# Mutating an antibody Fv against a THUMP domain

The target is the THUMP domain of Shewanella putrefaciens tRNA sulfurtransferase: QAFGERLACIPGIAHVVQVDEYSFESVDDIYQQALPVYRDQIAGKTFCVRVKRTGDHDFNSIDVERYVGGGLNQFTDAIGVRLKNPDVTVNLEIDRDKLYMVTKR

The starting binder is an antibody Fv: VH: QITLKESGPTLVKPTQTLTLTCTFSGFSLSSLGLGVSWIRQPPGKALEWLASIEWNDEKYNNPSLKSRLTVTKDTSKNQVVLTMTNMDPVDTATYYCARAIDFGNRIFFFDIWGQGTLVTVSS VL: DIQMTQSPSSLSTSVGDRVTITCRASQDIEDYLAWYQQKPGKAPKLLIYAADDLHSGVASRFSGSGSGTDFTFTISSLQPEDVATYFCQQGLSFPLTFGQGTKLEIK

Predicted complex (target, then binder):
Amino acid sequence: QAFGERLACIPGIAHVVQVDEYSFESVDDIYQQALPVYRDQIAGKTFCVRVKRTGDHDFNSIDVERYVGGGLNQFTDAIGVRLKNPDVTVNLEIDRDKLYMVTKR
Amino acid sequence: QITLKESGPTLVKPTQTLTLTCTFSGFSLSSLGLGVSWIRQPPGKALEWLASIEWNDEKYNNPSLKSRLTVTKDTSKNQVVLTMTNMDPVDTATYYCARAIDFGNRIFFFDIWGQGTLVTVSS
Amino acid sequence: DIQMTQSPSSLSTSVGDRVTITCRASQDIEDYLAWYQQKPGKAPKLLIYAADDLHSGVASRFSGSGSGTDFTFTISSLQPEDVATYFCQQGLSFPLTFGQGTKLEIK
């Protein structure tokens, strides 16, 4: 479960984010979940994939970054990947068998 | 555990065609963002990239050797094959295959390398 | 083609010393630079990618910095097992190219 709204009710806090939780069984599942979330955000823009990973997996963070980056670059209207100062950072937080992504600002 | 291993002849004569096979395990070239590249190193000299083939069948050859190089893959056998025609003594080198990482913009960094195979070209 | 020039070509220093190796690209390569360690008779080992990202399992005494055309590789405190040749490599455009190498020895 995501805690995307607890800050919105405090005076002085400028924004709320929505964080959604996804299940996955493979790196491809992670990519398939990320694609609809980021497709429109990265259209016409540069991006990079950044992974924060907790738990024991059959893959490492580079595996997720190259798989998801390759897929998003190939199957969306993104300009391309830029590892430093991209227009959009695709943040993937992985905790054991769950994936977390920000879906709204 | 990810491994790559080069196999093929260690001695070829000038003008002959060299065929090297890279057999790998622990990953598949059907996986997005992966490739296999061939890199050589003449004794005591710098590494030289030769060719790459990626998961999406894109192929890249070093322009300085373009007409001499062919790279192919057999994803079901986890193999990549390099063919290099018209060998010359200057082509004597250790030949490596390596797993290439493509972050979506054709950036190749080589995270896992085979042990290499020395190919000597002489009469 | 993008030429990669390393300096120095060789370096001899003491255990515990800070080691600095530079790599210059003939064109702007942003941060598409990797550093490799190669011990005699062995294949190269990736240490750093994207100019400053440490590869998994690599000791924290290794670091990289720079962008554009000028890049630096640092070993904060030289250890005996760090005796090797170090290469930079640009990953921005084909043909992919490597530096000539820096041979590091302990005196």

Binder residues are marked VH or VL, and numbering runs sequentially along each chain. Every structure and outcome here is a computed prediction, with nothing measured at the bench.

The site centres on a target helix bearing R66, which VH S31, L32, L34, I101 and F103 surround. Target Y31, Y67 and Q74 meet CDR-H1 and CDR-H2, while the target loop from V81 to K84 meets CDR-H3 and VL. Each trial mutates the parent sequence, meaning the best design so far.

## Trial 1: VH S31→K

Does VH S31→K improve affinity? No, predicted affinity drops. The CDR-H1 serine hydrogen-bonds to target R66, and with lysine the binder cannot be placed reliably. A long cation beside that arginine is probably unwelcome.

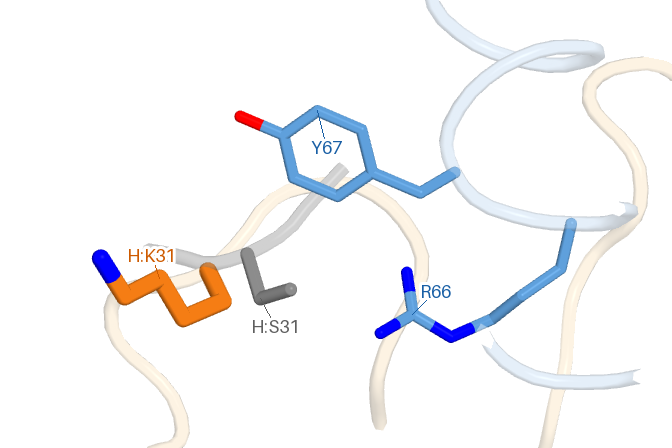
VH S31→K near target R66 and Y67, with the old side chain gray, the new one orange and target residues blue. The close-ups each come from a single predicted structure, whose polar contacts are dashed; the text goes by what most predictions agree on, which may be fewer bonds.

## Trial 2: VH F103→W, VL D31→Y

What happens with VH F103→W and VL D31→Y? Modelled binding stays put. In CDR-H3, tryptophan keeps target I62 and L83 but trades E65 and R66 for V81. The CDR-L1 tyrosine lies against target L83 and K84, moving a backbone hydrogen bond from K84 to L83. Gains and losses seem to cancel, and neither mutation is kept.

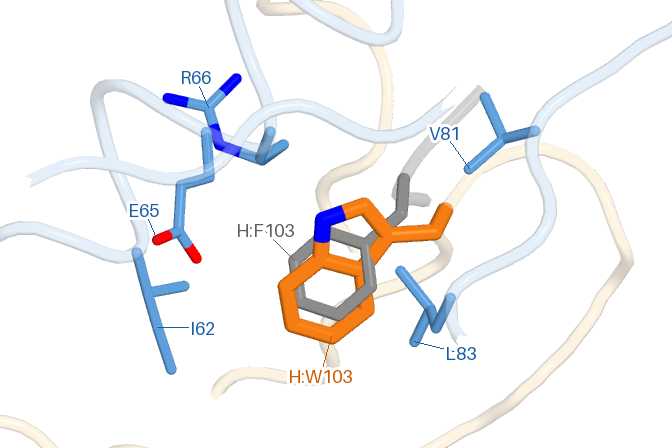
VH F103→W with target I62, E65, R66, V81 and L83.

## Trial 3: VH L32→V

Which way does VH L32→V move binding? Upward: predicted binding improves, and this becomes the parent sequence. Valine keeps the backbone hydrogen bond to target R66 and the packing against Y67, but no longer reaches Y31. VL H55 gains target I62, while VL E30 and Y32 lose their contacts. These shifts do not clearly explain the gain.

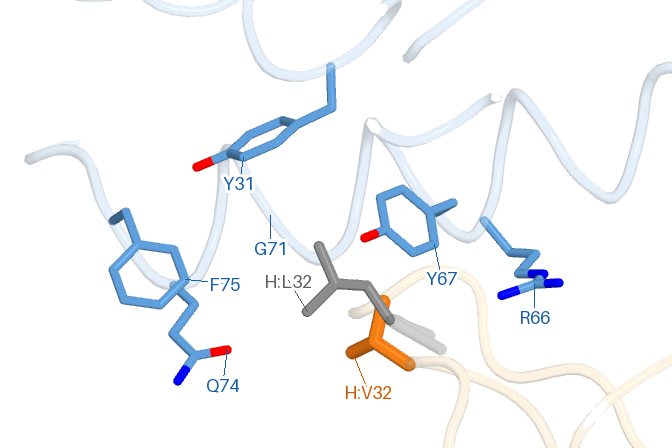
VH L32→V with target Y31, R66, Y67, G71, Q74 and F75.

## Trial 4: VH F108→Y, VL D31→E

Is binding enhanced by VH F108→Y with VL D31→E? No, it is predicted to be essentially unaltered, so the parent sequence stands. Neither ring at VH 108 touches the target consistently, and either acid at VL 31 rests against target K84.

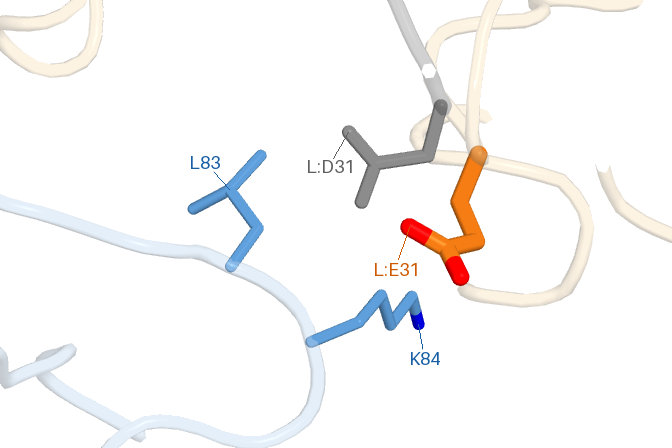
VL D31→E with target L83 and K84.

## Trial 5: VH V32→M, L34→W, G104→W

Does a variant with VH V32→M, L34→W and G104→W at least match the parent sequence? No, its computed binding falls short. The original residues contact target Y67, R66 and N73, and the variant has no dependable pose. Added bulk may crowd the helix, though no single mutation can be blamed.

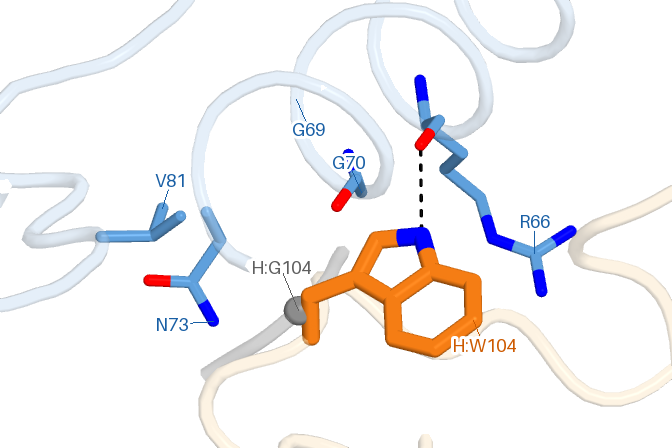
VH G104→W with target R66, G69, G70, N73 and V81.

## Trial 6: VH R99→Y

Good or bad for binding: VH R99→Y? Very bad, the prediction says. This CDR-H3 arginine forms a salt bridge with target D63, despite lying near the like-charged R66. Tyrosine leaves the docking uncertain, perhaps because the arginine supplies a useful charge or supports its own loop.

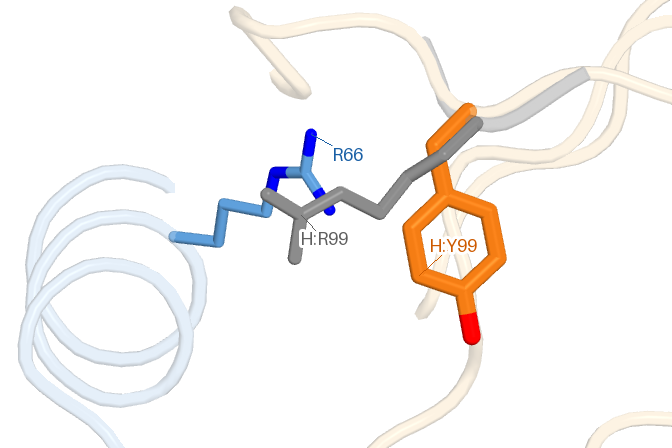
VH R99→Y near target R66, with the old binder overlaid on the new pose.

## Trial 7: VH V32→Q, G33→W, L34→D

Do VH V32→Q, G33→W and L34→D improve affinity? No, expected affinity drops steeply. This CDR-H1 stretch lies against target R66 and Y67, and no trustworthy complex emerges once it changes. Making two hydrophobic side chains polar while enlarging the glycine plausibly spoils the fit.

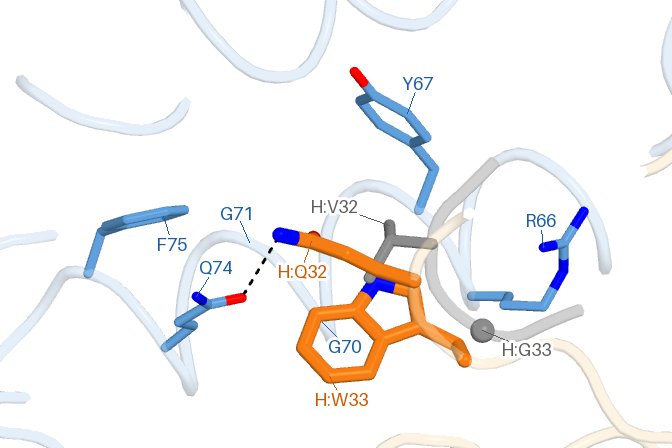
VH V32→Q and G33→W with target R66, Y67, G70, G71, Q74 and F75.

## Trial 8: VH S31→M, G33→A, D102→N

Suppose VH S31→M, G33→A and D102→N go in: what happens? Predicted binding decreases greatly. The serine hydrogen-bonds to target R66, which the glycine and aspartate only graze. The new contacts are unresolved, but methionine lacks serine's hydroxyl, and alanine may restrict the loop.

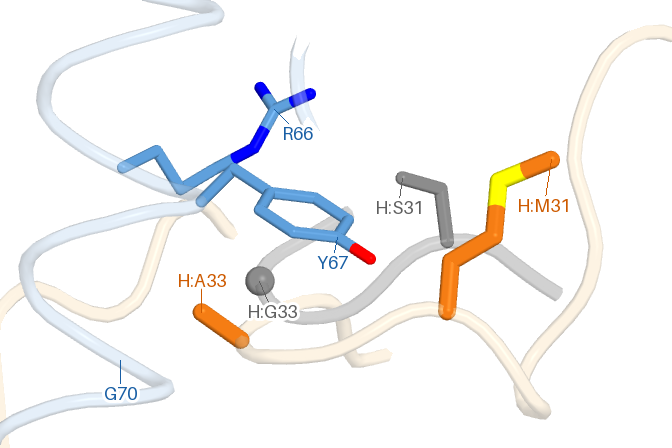
VH G33→A and S31→M with target R66, Y67 and G70.

## Trial 9: VH F103→L, N105→L, VL D31→K

In which direction do VH F103→L, VH N105→L and VL D31→K take binding? Sharply downward, as modelled. In the parent sequence, phenylalanine spans target I62, E65, R66 and L83, asparagine meets V81, and aspartate meets K84. The variant finds no convincing placement. Losing the ring and setting lysine against lysine could both contribute.

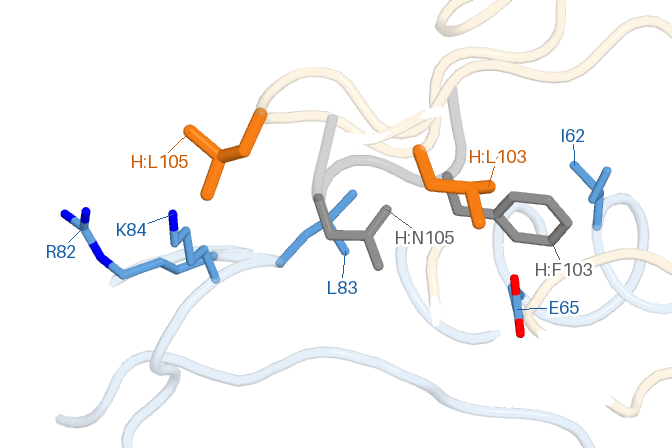
VH F103→L and N105→L near target I62, E65, R82, L83 and K84, with the old binder overlaid on the new pose.

## Trial 10: VH L34→D, VL D53→Q

Is binding enhanced by VH L34→D with VL D53→Q? No, computed binding is greatly diminished. The leucine leans on target R66, and the CDR-L2 aspartate forms a salt bridge with target R50. The new pose is doubtful, possibly through lost packing, lost charge pairing or both.

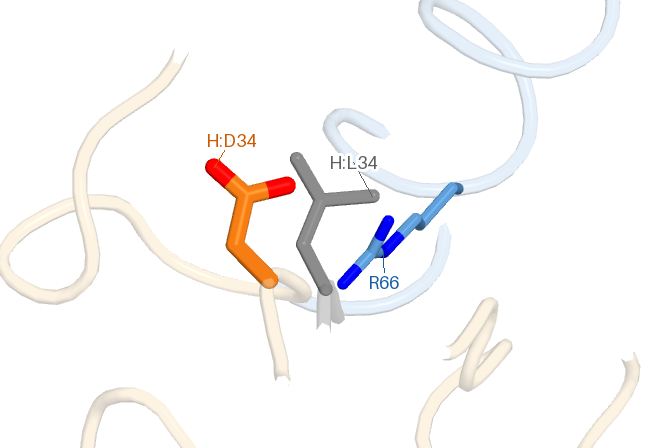
VH L34→D with target R66.

## Trial 11: VL D53→E

Is VL D53→E at least as good as the parent sequence? No, it is predicted to fall short. Glutamate keeps the charge that pairs with target R50, yet the complex becomes uncertain. Side-chain length may therefore matter here.

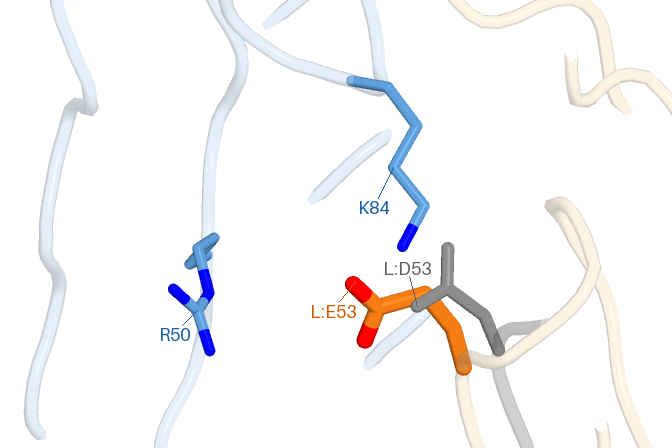
VL D53→E with target R50 and K84.

## Trial 12: VL Y49→V

Is VL Y49→V good or bad for binding? Bad, by a wide predicted margin. This framework tyrosine covers target I62 and hydrogen-bonds to E65. Valine, which yields no reliable pose, lacks the hydroxyl and probably the reach for those jobs.

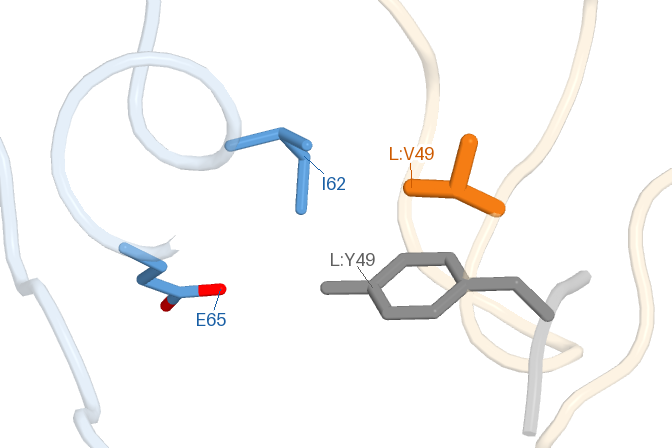
VL Y49→V with target I62 and E65.

## Trial 13: VH G33→E

Does VH G33→E improve affinity? No, modelled affinity drops heavily. Glycine just brushes target R66, and an acid there leaves the binder without a clear placement despite the complementary charge. The loop may need glycine's small size or backbone freedom.

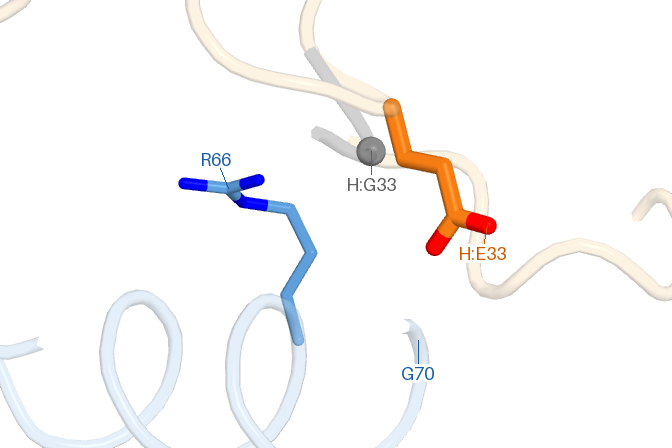
VH G33→E with target R66 and G70.

## Trial 14: VH V32→F, F108→Y

What happens on introducing VH V32→F and F108→Y? Predicted binding increases greatly, and both enter the parent sequence. Phenylalanine keeps valine's contacts with target R66 and Y67 and adds Y31, G71 and F75, a largely aromatic patch where the glycine presumably leaves room for a ring. VH W55 also settles against target Q74 and F75, although the VH R99 salt bridge and VL Y49 hydrogen bond disappear.

VH Y108 makes no lasting contact and was part of the neutral pair in trial 4. That suggests a role for VH F32, but no trial tests it alone.

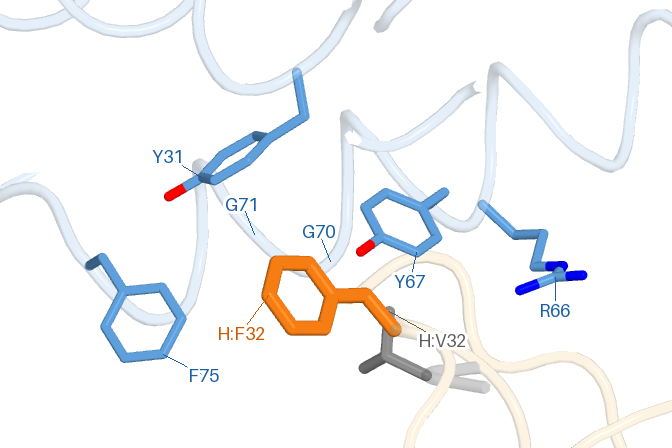
VH V32→F with target Y31, R66, Y67, G70, G71 and F75.

## Trial 15: VH S31→D, VL D31→E, H55→D

Which way does binding move with VH S31→D, VL D31→E and VL H55→D? Neither way in the prediction, so none is kept. VH 31 loses its hydrogen bond to target R66. VL 31 swaps a salt bridge with target K84 for hydrogen bonds to the L83 and K84 backbone, perhaps compensating. VL 55 still only skims target I62.

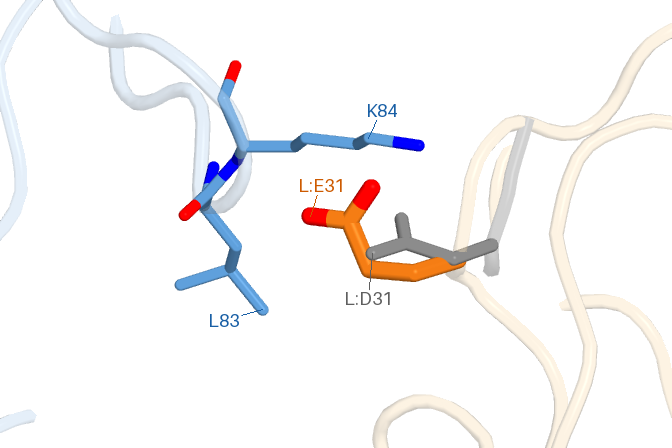
VL D31→E with target L83 and K84.

## Trial 16: VH L34→E

Does VH L34→E enhance binding? No, expected binding is much diminished. Glutamate replaces leucine's packing against target R66 with a salt bridge, and the VH G33 backbone gains a hydrogen bond to that arginine. However, VH S31 and F32 lose theirs, and VH W55 leaves target F75. Nonpolar packing here appears worth more than charge pairing.

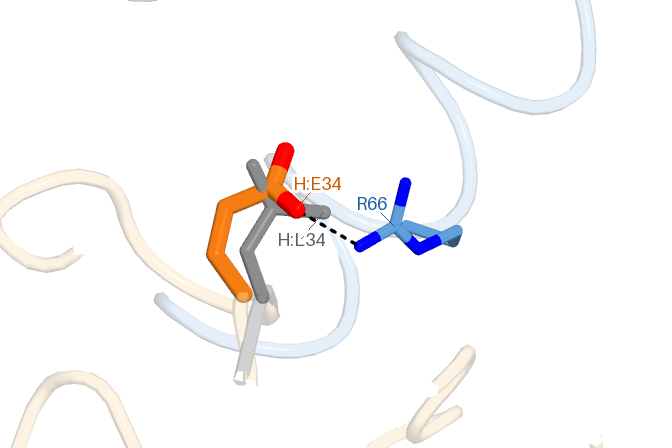
VH L34→E with target R66.

## Trial 17: VH S31→D, VL D31→E, S93→R

Can a variant with VH S31→D, VL D31→E and VL S93→R match the parent sequence? No, predicted binding falls slightly short. VH 31 again gives up its hydrogen bond to target R66, and VL 31 exchanges its salt bridge for a bond to the target K84 backbone. VL 93, in CDR-L3, stays clear of the target, so the contacts leave the small drop unexplained.

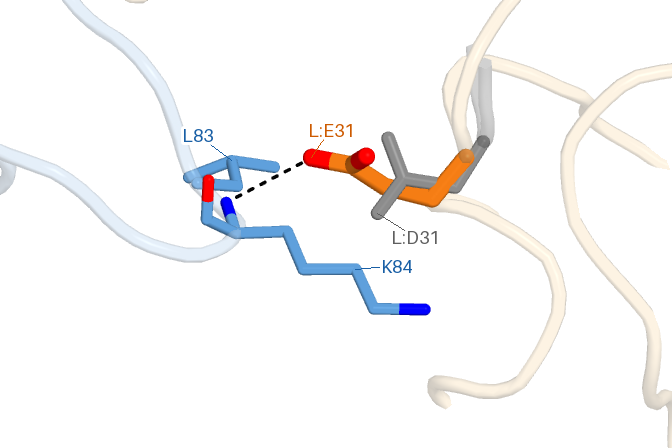
VL D31→E with target L83 and K84.

## Trial 18: VH D102→L, R106→Q, VL H55→D

Good or bad for binding: VH D102→L, VH R106→Q and VL H55→D? Good, as computed, and all three join the parent sequence. The two CDR-H3 positions go from no steady contact to grazing target R66 and V81 respectively, while VL 55 loses its faint touch on I62. Such marginal contacts do not explain the gain, which might reflect loop shape or charge distribution.

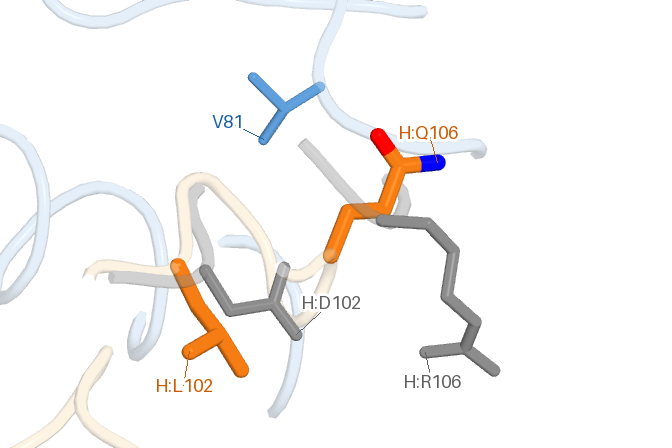
VH R106→Q and D102→L with target V81.

## Trial 19: VH Y60→N, N105→G, VL D31→E

Do VH Y60→N, VH N105→G and VL D31→E improve affinity? No, predicted affinity drops. The pose shifts: VH 105 loses its hydrogen bond to target Q74, and VL 31 lets go of K84. VH 60 has no steady contact either way, but nearby VH N56 loses target Q74 and VH W55 trades packing on Q74 and F75 for a hydrogen bond. The loss may be spread across both ends of the site.

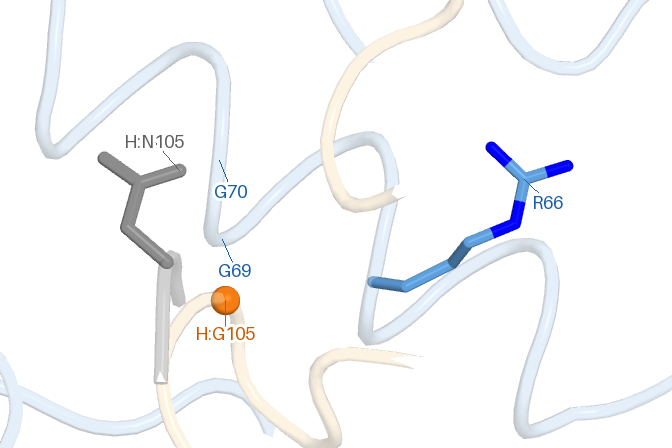
VH N105→G near target R66, G69 and G70, with the old binder overlaid on the new pose.

## What this target wants from a binder

The best design comes from trial 18 and is predicted to bind far better than the start. It carries VH L32→F, D102→L, R106→Q and F108→Y, plus VL H55→D: VH: QITLKESGPTLVKPTQTLTLTCTFSGFSLSSFGLGVSWIRQPPGKALEWLASIEWNDEKYNNPSLKSRLTVTKDTSKNQVVLTMTNMDPVDTATYYCARAILFGNQIYFFDIWGQGTLVTVSS VL: DIQMTQSPSSLSTSVGDRVTITCRASQDIEDYLAWYQQKPGKAPKLLIYAADDLDSGVASRFSGSGSGTDFTFTISSLQPEDVATYFCQQGLSFPLTFGQGTKLEIK

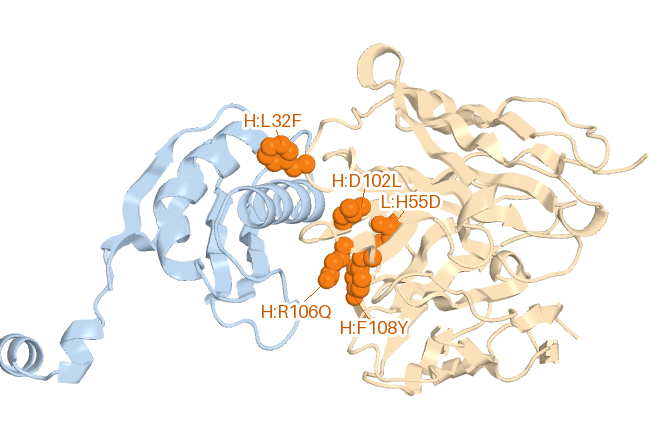
The final complex, with the target pale blue, the binder pale orange and side chains changed from the start as orange spheres.

The predictions favor enclosing target R66 with nonpolar side chains (VH L34, I101 and F103) and neutral hydrogen-bond partners (VH S31 and the VH 32 backbone). Aromatic rings at VH 32 and 55 appear to suit the patch around target Y67 and F75, while VH N56 and N105 supply hydrogen bonds to target Q74. VL contributes Y49 against target I62, Y32 against L83, and the acids E30 and D31 against R82 and K84, though VL 31 tolerates other residues in some combinations.

The predictions also favor keeping VH G33, VH R99 and VL D53. They disfavor lysine at VH 31, valine in place of the VL 49 ring, and acids at VH 33 or 34, however inviting a salt bridge to target R66 looks.